Fitting an antibody to an acyl carrier protein

One glutamate sits in the middle of an acidic run on a helix of this target, an acyl carrier protein from Alphaproteobacteria. Arginines and a few hydrophobic side chains lie nearby, so a binder has both charged and oily surfaces to match.

The target sequence: MAIADVNDILFKLSGIAAEHFGVAGLQLRESTTAADVPGWDSIAHIQLMLRVEEEFGIRFKTVEIGGVQNVGELARRVMDHLRQ

The starting antibody Fv: VH: EVQLQESGPSLVKPSQTLSLTCSVTGDSVSSNLWSWIRKFPGNKLEYMGYIEVVGDTVYHPSLKSRISITRDTSKNQHYLQLSSVTTEDTATYYCANGPLKYWGEGTLVTVSA VL: DIVLTQSPATLSVTPGDSVSLSCRASQSVELRFHWYQQKSHESPRLLIKYATQRDSGIPSRFSGSGSGTDFTLSINSVETEDFGMYFCQQTYSQPKTFGGGTKLEIK

HC and LC mark the binder's heavy and light chains, each numbered sequentially, and residues without a chain label belong to the target. All structures and outcomes here come from computation, not from experiment.

The first design makes LC L31Q in CDR-L1, where the leucine only grazes Ile46 and Leu50. When introduced into this binder, the mutation is predicted to impair binding severely. No reliable pose emerges, so there are no new contacts to inspect. A polar amide may be a poor neighbor for that hydrophobic patch.

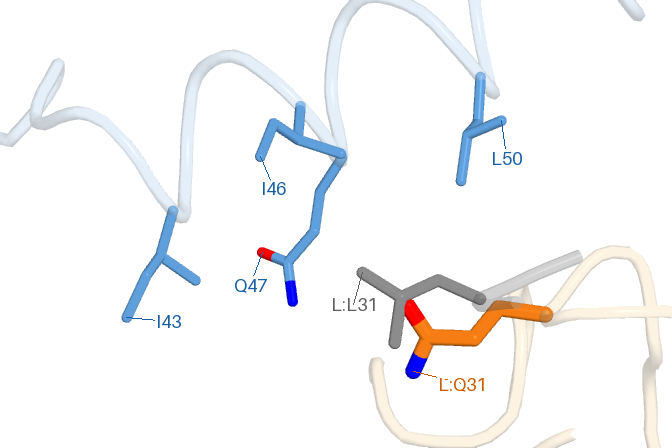
LC L31Q beside Ile43, Ile46, Gln47 and Leu50, with the old side chain gray, the new one orange and target residues blue. Only one of the repeated predictions is pictured each time, with dashes for its possible hydrogen bonds; the discussion ignores those that don't recur across predictions.

Next comes LC Y92D in CDR-L3, where the tyrosine hydrogen-bonds to Arg59 through its backbone. Should the binder carry it, predicted affinity rises. Aspartate keeps the backbone bond and adds a salt bridge to Arg59, which probably outweighs the loss of a bridge between HC Lys101 and Glu19. This becomes the running best.

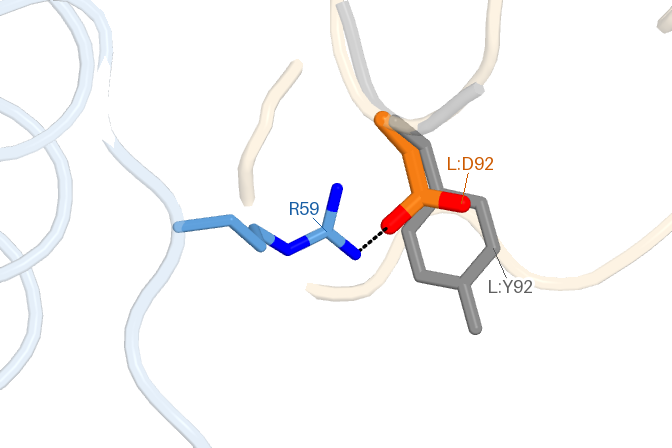
LC Y92D with Arg59.

One position back, LC T91V replaces a threonine that lightly brushes Glu54, the central glutamate. Against the running best, this variant wins by a wide margin on predicted affinity. Valine rests against Glu54, while LC His34 and LC Tyr50 gain hydrogen bonds to it. Trading a hydroxyl for a methyl may seat the glutamate better among those partners. The mutation is kept.

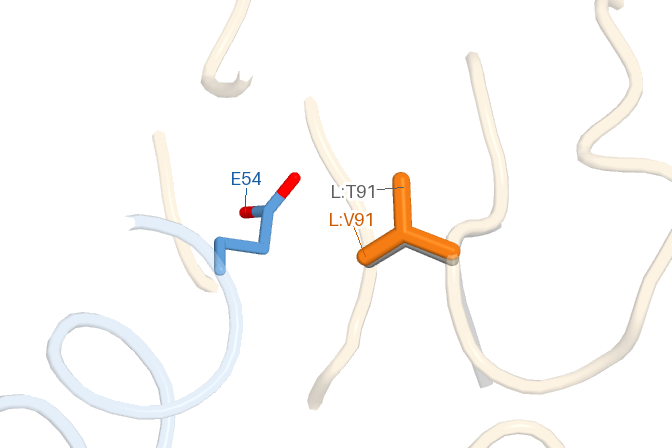
LC T91V with Glu54.

HC V58L and HC P99I arrive together. The CDR-H2 valine has no lasting target contact, and the CDR-H3 proline lies against Glu55. Honestly, the double mutant looks like an improvement in the model. HC Leu58 still makes no consistent contact, but HC Ile99 spans Arg51, Glu54 and Glu55, and HC Val53 now meets Leu82. Wider packing is a plausible reason, though neither mutation is tested alone. Both carry forward.

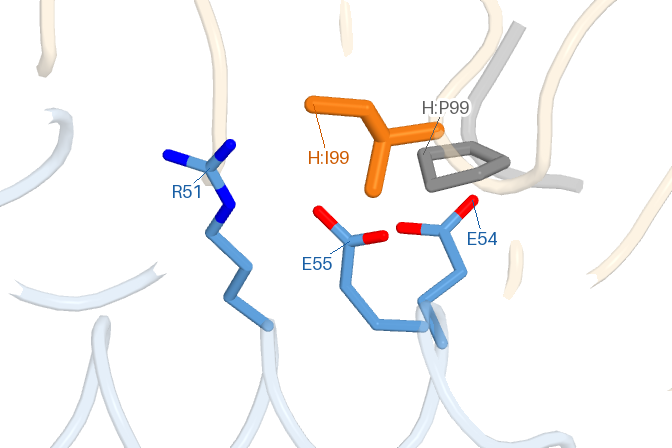
HC P99I with Arg51, Glu54 and Glu55.

HC S30I changes a CDR-H1 serine that just reaches Ala2. Against the running best, it likely ties on predicted binding. Isoleucine settles against Met1 and Ala2, but covering a possibly mobile chain end seems to earn little. The serine stays.

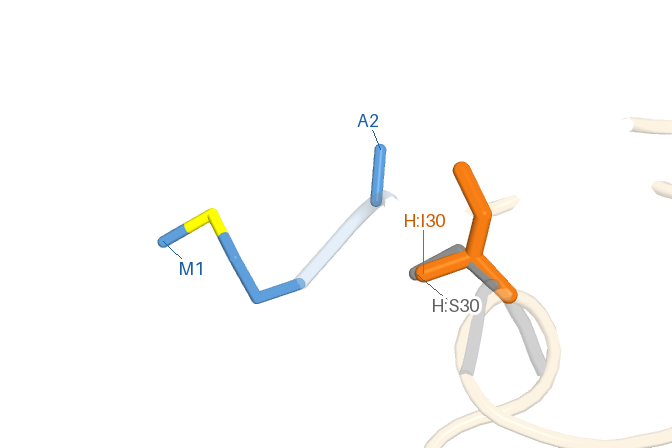
HC S30I with Met1 and Ala2.

HC I99F puts an aromatic ring in place of the isoleucine spanning Arg51, Glu54 and Glu55. Once evaluated, this binder is predicted to bind more weakly than the running best. Phenylalanine holds on to Arg51 alone, and HC Val53 leaves Leu82. The flat ring apparently follows this surface less well than a branched chain, so isoleucine remains.

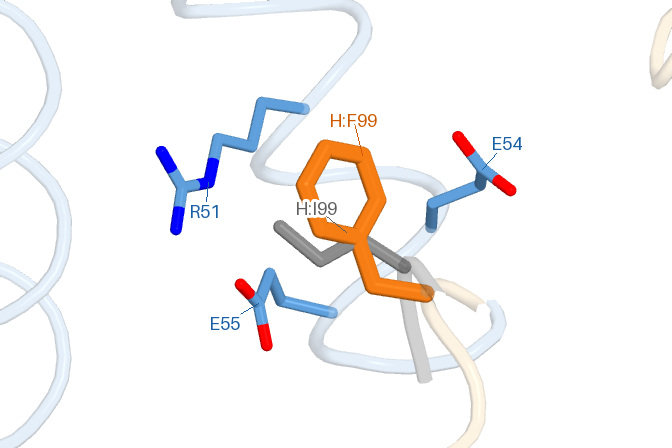
HC I99F with Arg51, Glu54 and Glu55.

LC K49D reverses the charge of a framework lysine that sits near the likewise positive Arg51. Introduced into this binder, it impairs modelled binding and is dropped. Aspartate does form a salt bridge with Arg51, LC Gln53 hydrogen-bonds to that arginine too, and HC Leu33 meets Phe56. But HC Ile99 loses Arg51 and HC Val53 loses Leu82. The new polar partners may draw the arginine away from more useful packing.

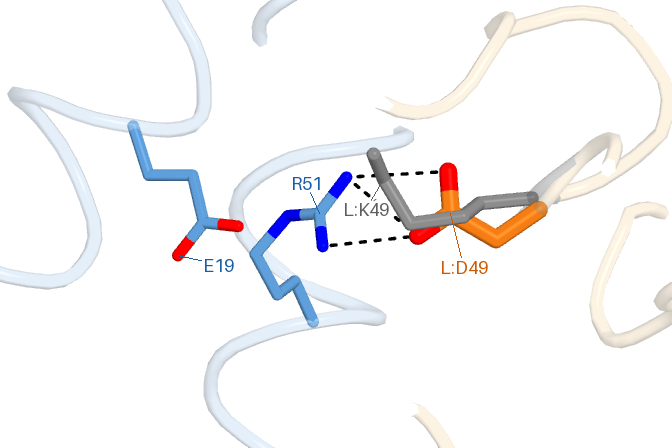
LC K49D with Glu19 and Arg51.

LC V91Y enlarges the valine resting against Glu54. Should the binder carry it, computed affinity falls steeply. Tyrosine still contacts Glu54 and hydrogen-bonds to the backbone of Leu50, yet LC Lys96 loses its salt bridge to Glu54 and HC Ile99 slips off Arg51. The ring probably crowds the glutamate's other partners, and valine is retained.

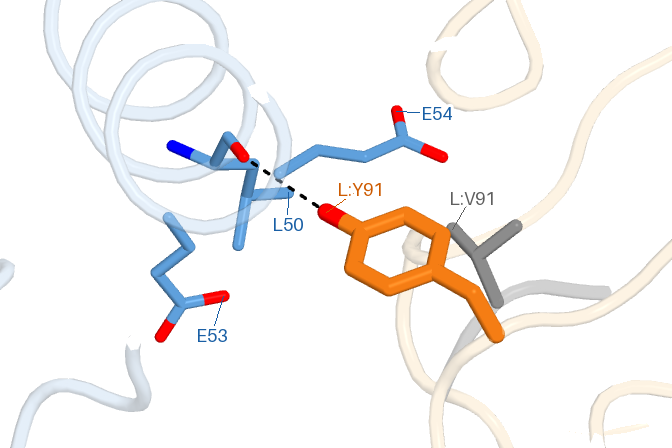
LC V91Y with Leu50, Glu53 and Glu54.

In CDR-H2, HC Y50H swaps out a tyrosine that skims Gly57. Against the running best, the variant roughly ties on predicted affinity. Histidine finds no stable contact, and the HC Val53 contact with Leu82 disappears, which suggests that neither touch matters much alone. The running best is unchanged.

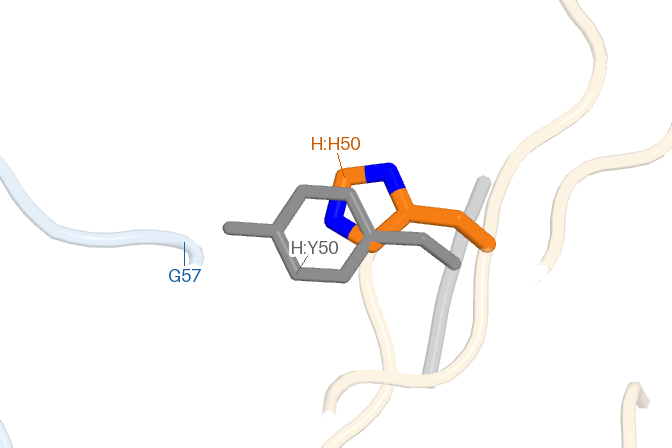
HC Y50H with Gly57.

The next design pairs HC I99P, at the isoleucine covering Arg51, Glu54 and Glu55, with LC T52N, at a CDR-L2 threonine hydrogen-bonded to Gln47. Honestly, this mutant looks like a large step backward in the prediction. Asparagine preserves the Gln47 bond, while proline reaches only Glu55, and the HC Lys101 bridge to Glu19, present in the running best, breaks. Reduced packing is a reasonable suspect, but the two effects cannot be separated. Neither mutation is kept.

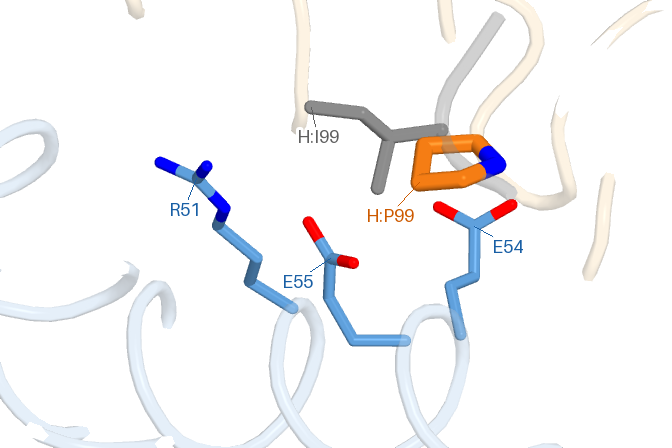
HC I99P with Arg51, Glu54 and Glu55.

LC V91S puts a small polar side chain where valine leans on Glu54. Against the running best, it likely loses on predicted binding. Serine hardly reaches the glutamate, and the LC His34 hydrogen bond to it goes. Taken with threonine and tyrosine, this suggests a space suited to a compact, nonpolar side chain, so valine stays.

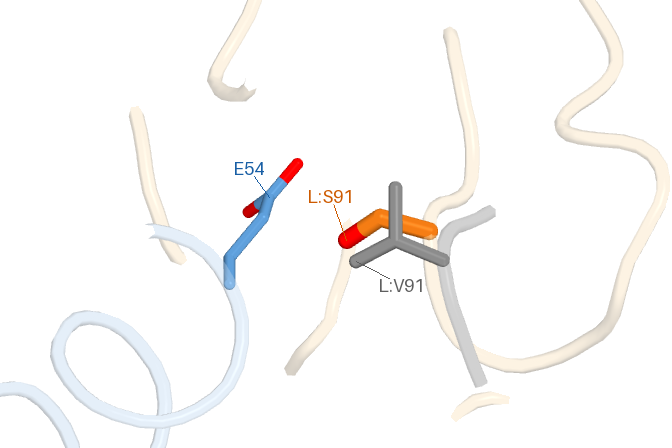
LC V91S with Glu54.

HC L33A trims a CDR-H1 leucine that lies against Glu55. On evaluation, this binder is expected to bind more weakly than the running best. Alanine makes only glancing contact with Glu54 and Glu55, while HC Ile99 loses Arg51 and HC Val53 loses Leu82. The leucine's bulk probably helps brace the heavy chain against the helix, and it is left in place.

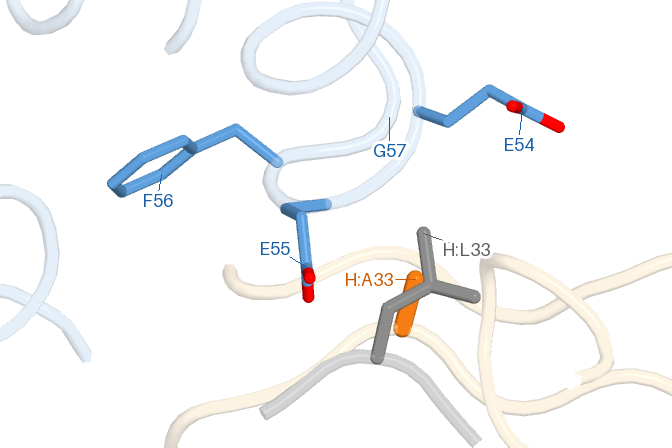
HC L33A with Glu54, Glu55, Phe56 and Gly57.

LC S56T adds a methyl group to a CDR-L2 serine at the fringe of Glu19. In this binder, it has essentially no predicted effect on binding. Threonine's contact is just as faint, so the extra carbon seems to find nothing to do. It is not adopted.

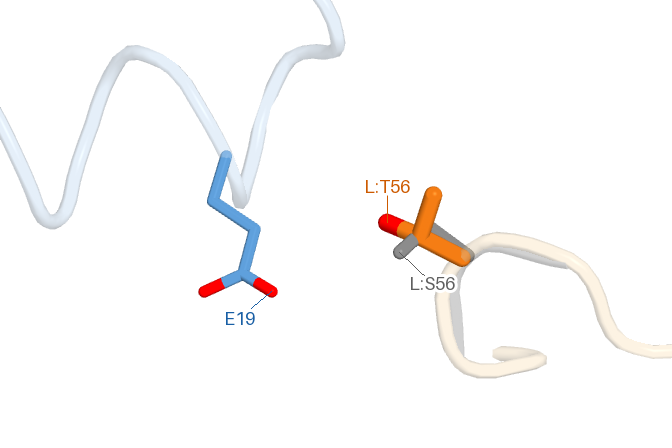
LC S56T with Glu19.

LC R32N and LC D92Y alter neighbors of Arg59. The CDR-L1 arginine lies along Leu50 and Arg59, despite sharing the latter's charge, and forms a salt bridge with Glu53. The aspartate holds Arg59 by a backbone hydrogen bond and a salt bridge. Should the binder carry both mutations, predicted affinity drops sharply. The complex cannot be placed with confidence, plausibly because both charge pairs are removed, though each mutation's share is unknown. Both are discarded.

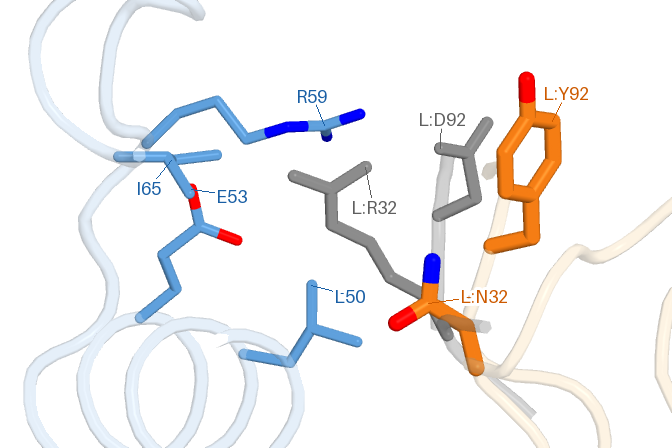
LC R32N and LC D92Y with Leu50, Glu53, Arg59 and Ile65.

LC L31S comes with LC Y50Q. The leucine grazes Ile43, Ile46 and Leu50. The CDR-L2 tyrosine covers Gln47, Leu50 and Arg51, hydrogen-bonding to Glu54 and, through its backbone, to Gln47. Against the running best, the variant loses heavily on computed affinity. Serine only brushes Leu50, glutamine keeps just its Leu50 contact, and LC Gln53 lets go of the His20 backbone. Losing the ring's broad coverage may matter, but so may losing the leucine. Neither mutation carries forward.

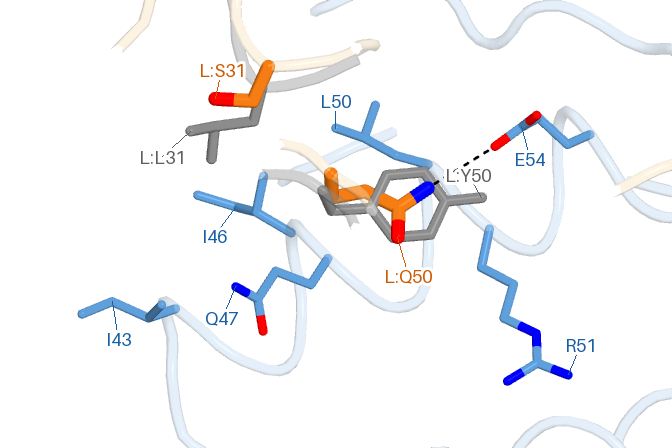
LC L31S and LC Y50Q with Ile43, Ile46, Gln47, Leu50, Arg51 and Glu54.

LC L31P changes that same lightly touching leucine on its own. Honestly, the mutant looks like a big step backward in the model. Proline presses against Leu50, while LC Tyr50 gives up Gln47 and bonds to the Leu50 backbone instead. Since both polar replacements and nonpolar proline appear in poor designs, leucine may help shape this region in a way its faint contacts do not explain.

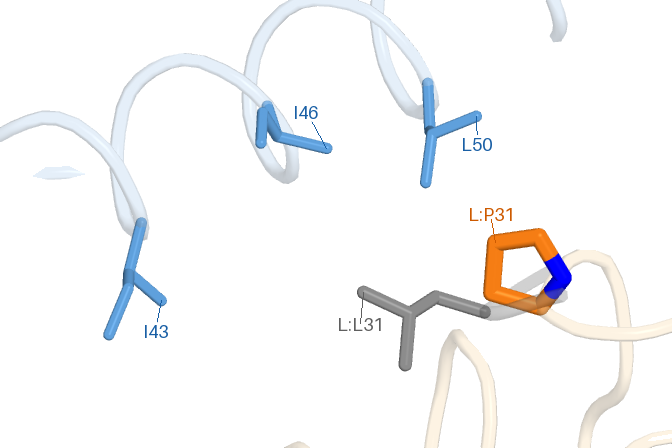
LC L31P with Ile43, Ile46 and Leu50.

The best design overall combines LC Y92D, LC T91V, HC V58L and HC P99I. It is predicted to bind far better than the start, with a confidently modelled interface.

Its sequence: VH: EVQLQESGPSLVKPSQTLSLTCSVTGDSVSSNLWSWIRKFPGNKLEYMGYIEVVGDTLYHPSLKSRISITRDTSKNQHYLQLSSVTTEDTATYYCANGILKYWGEGTLVTVSA VL: DIVLTQSPATLSVTPGDSVSLSCRASQSVELRFHWYQQKSHESPRLLIKYATQRDSGIPSRFSGSGSGTDFTLSINSVETEDFGMYFCQQVDSQPKTFGGGTKLEIK

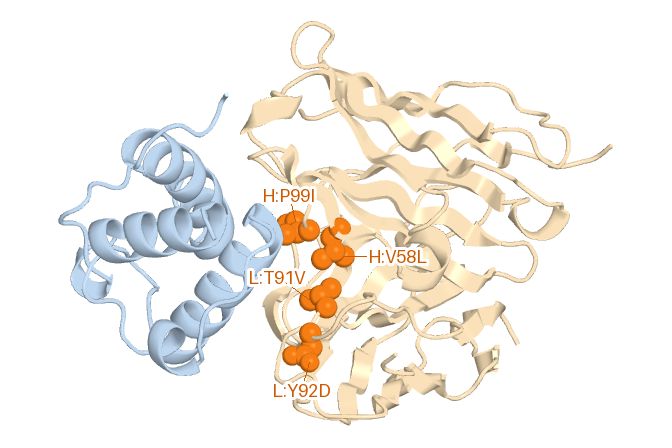
The final complex, with the target pale blue, the binder pale orange and side chains that differ from the start as orange spheres.

The predictions favor a binder built around Glu54, with a compact, nonpolar valine at LC position 91 and polar partners in LC His34, LC Tyr50 and LC Lys96. They favor branched aliphatic side chains along the same helix: HC Ile99 across Arg51, Glu54 and Glu55, and HC Leu33 against Glu55. Arg59 is best met by an acid at LC position 92, and the best model also pairs Glu53 with LC Arg32 and lays the LC Tyr50 ring over Gln47, Leu50 and Arg51.

The same predictions argue against aromatic rings at LC position 91 or HC position 99, against shrinking LC Val91 or HC Leu33, and against replacing LC Leu31. An aspartate at LC position 49 costs more than its salt bridge returns, and the changes tried at the rim, near Ala2, Gly57 and on the fringe of Glu19, make little computed difference.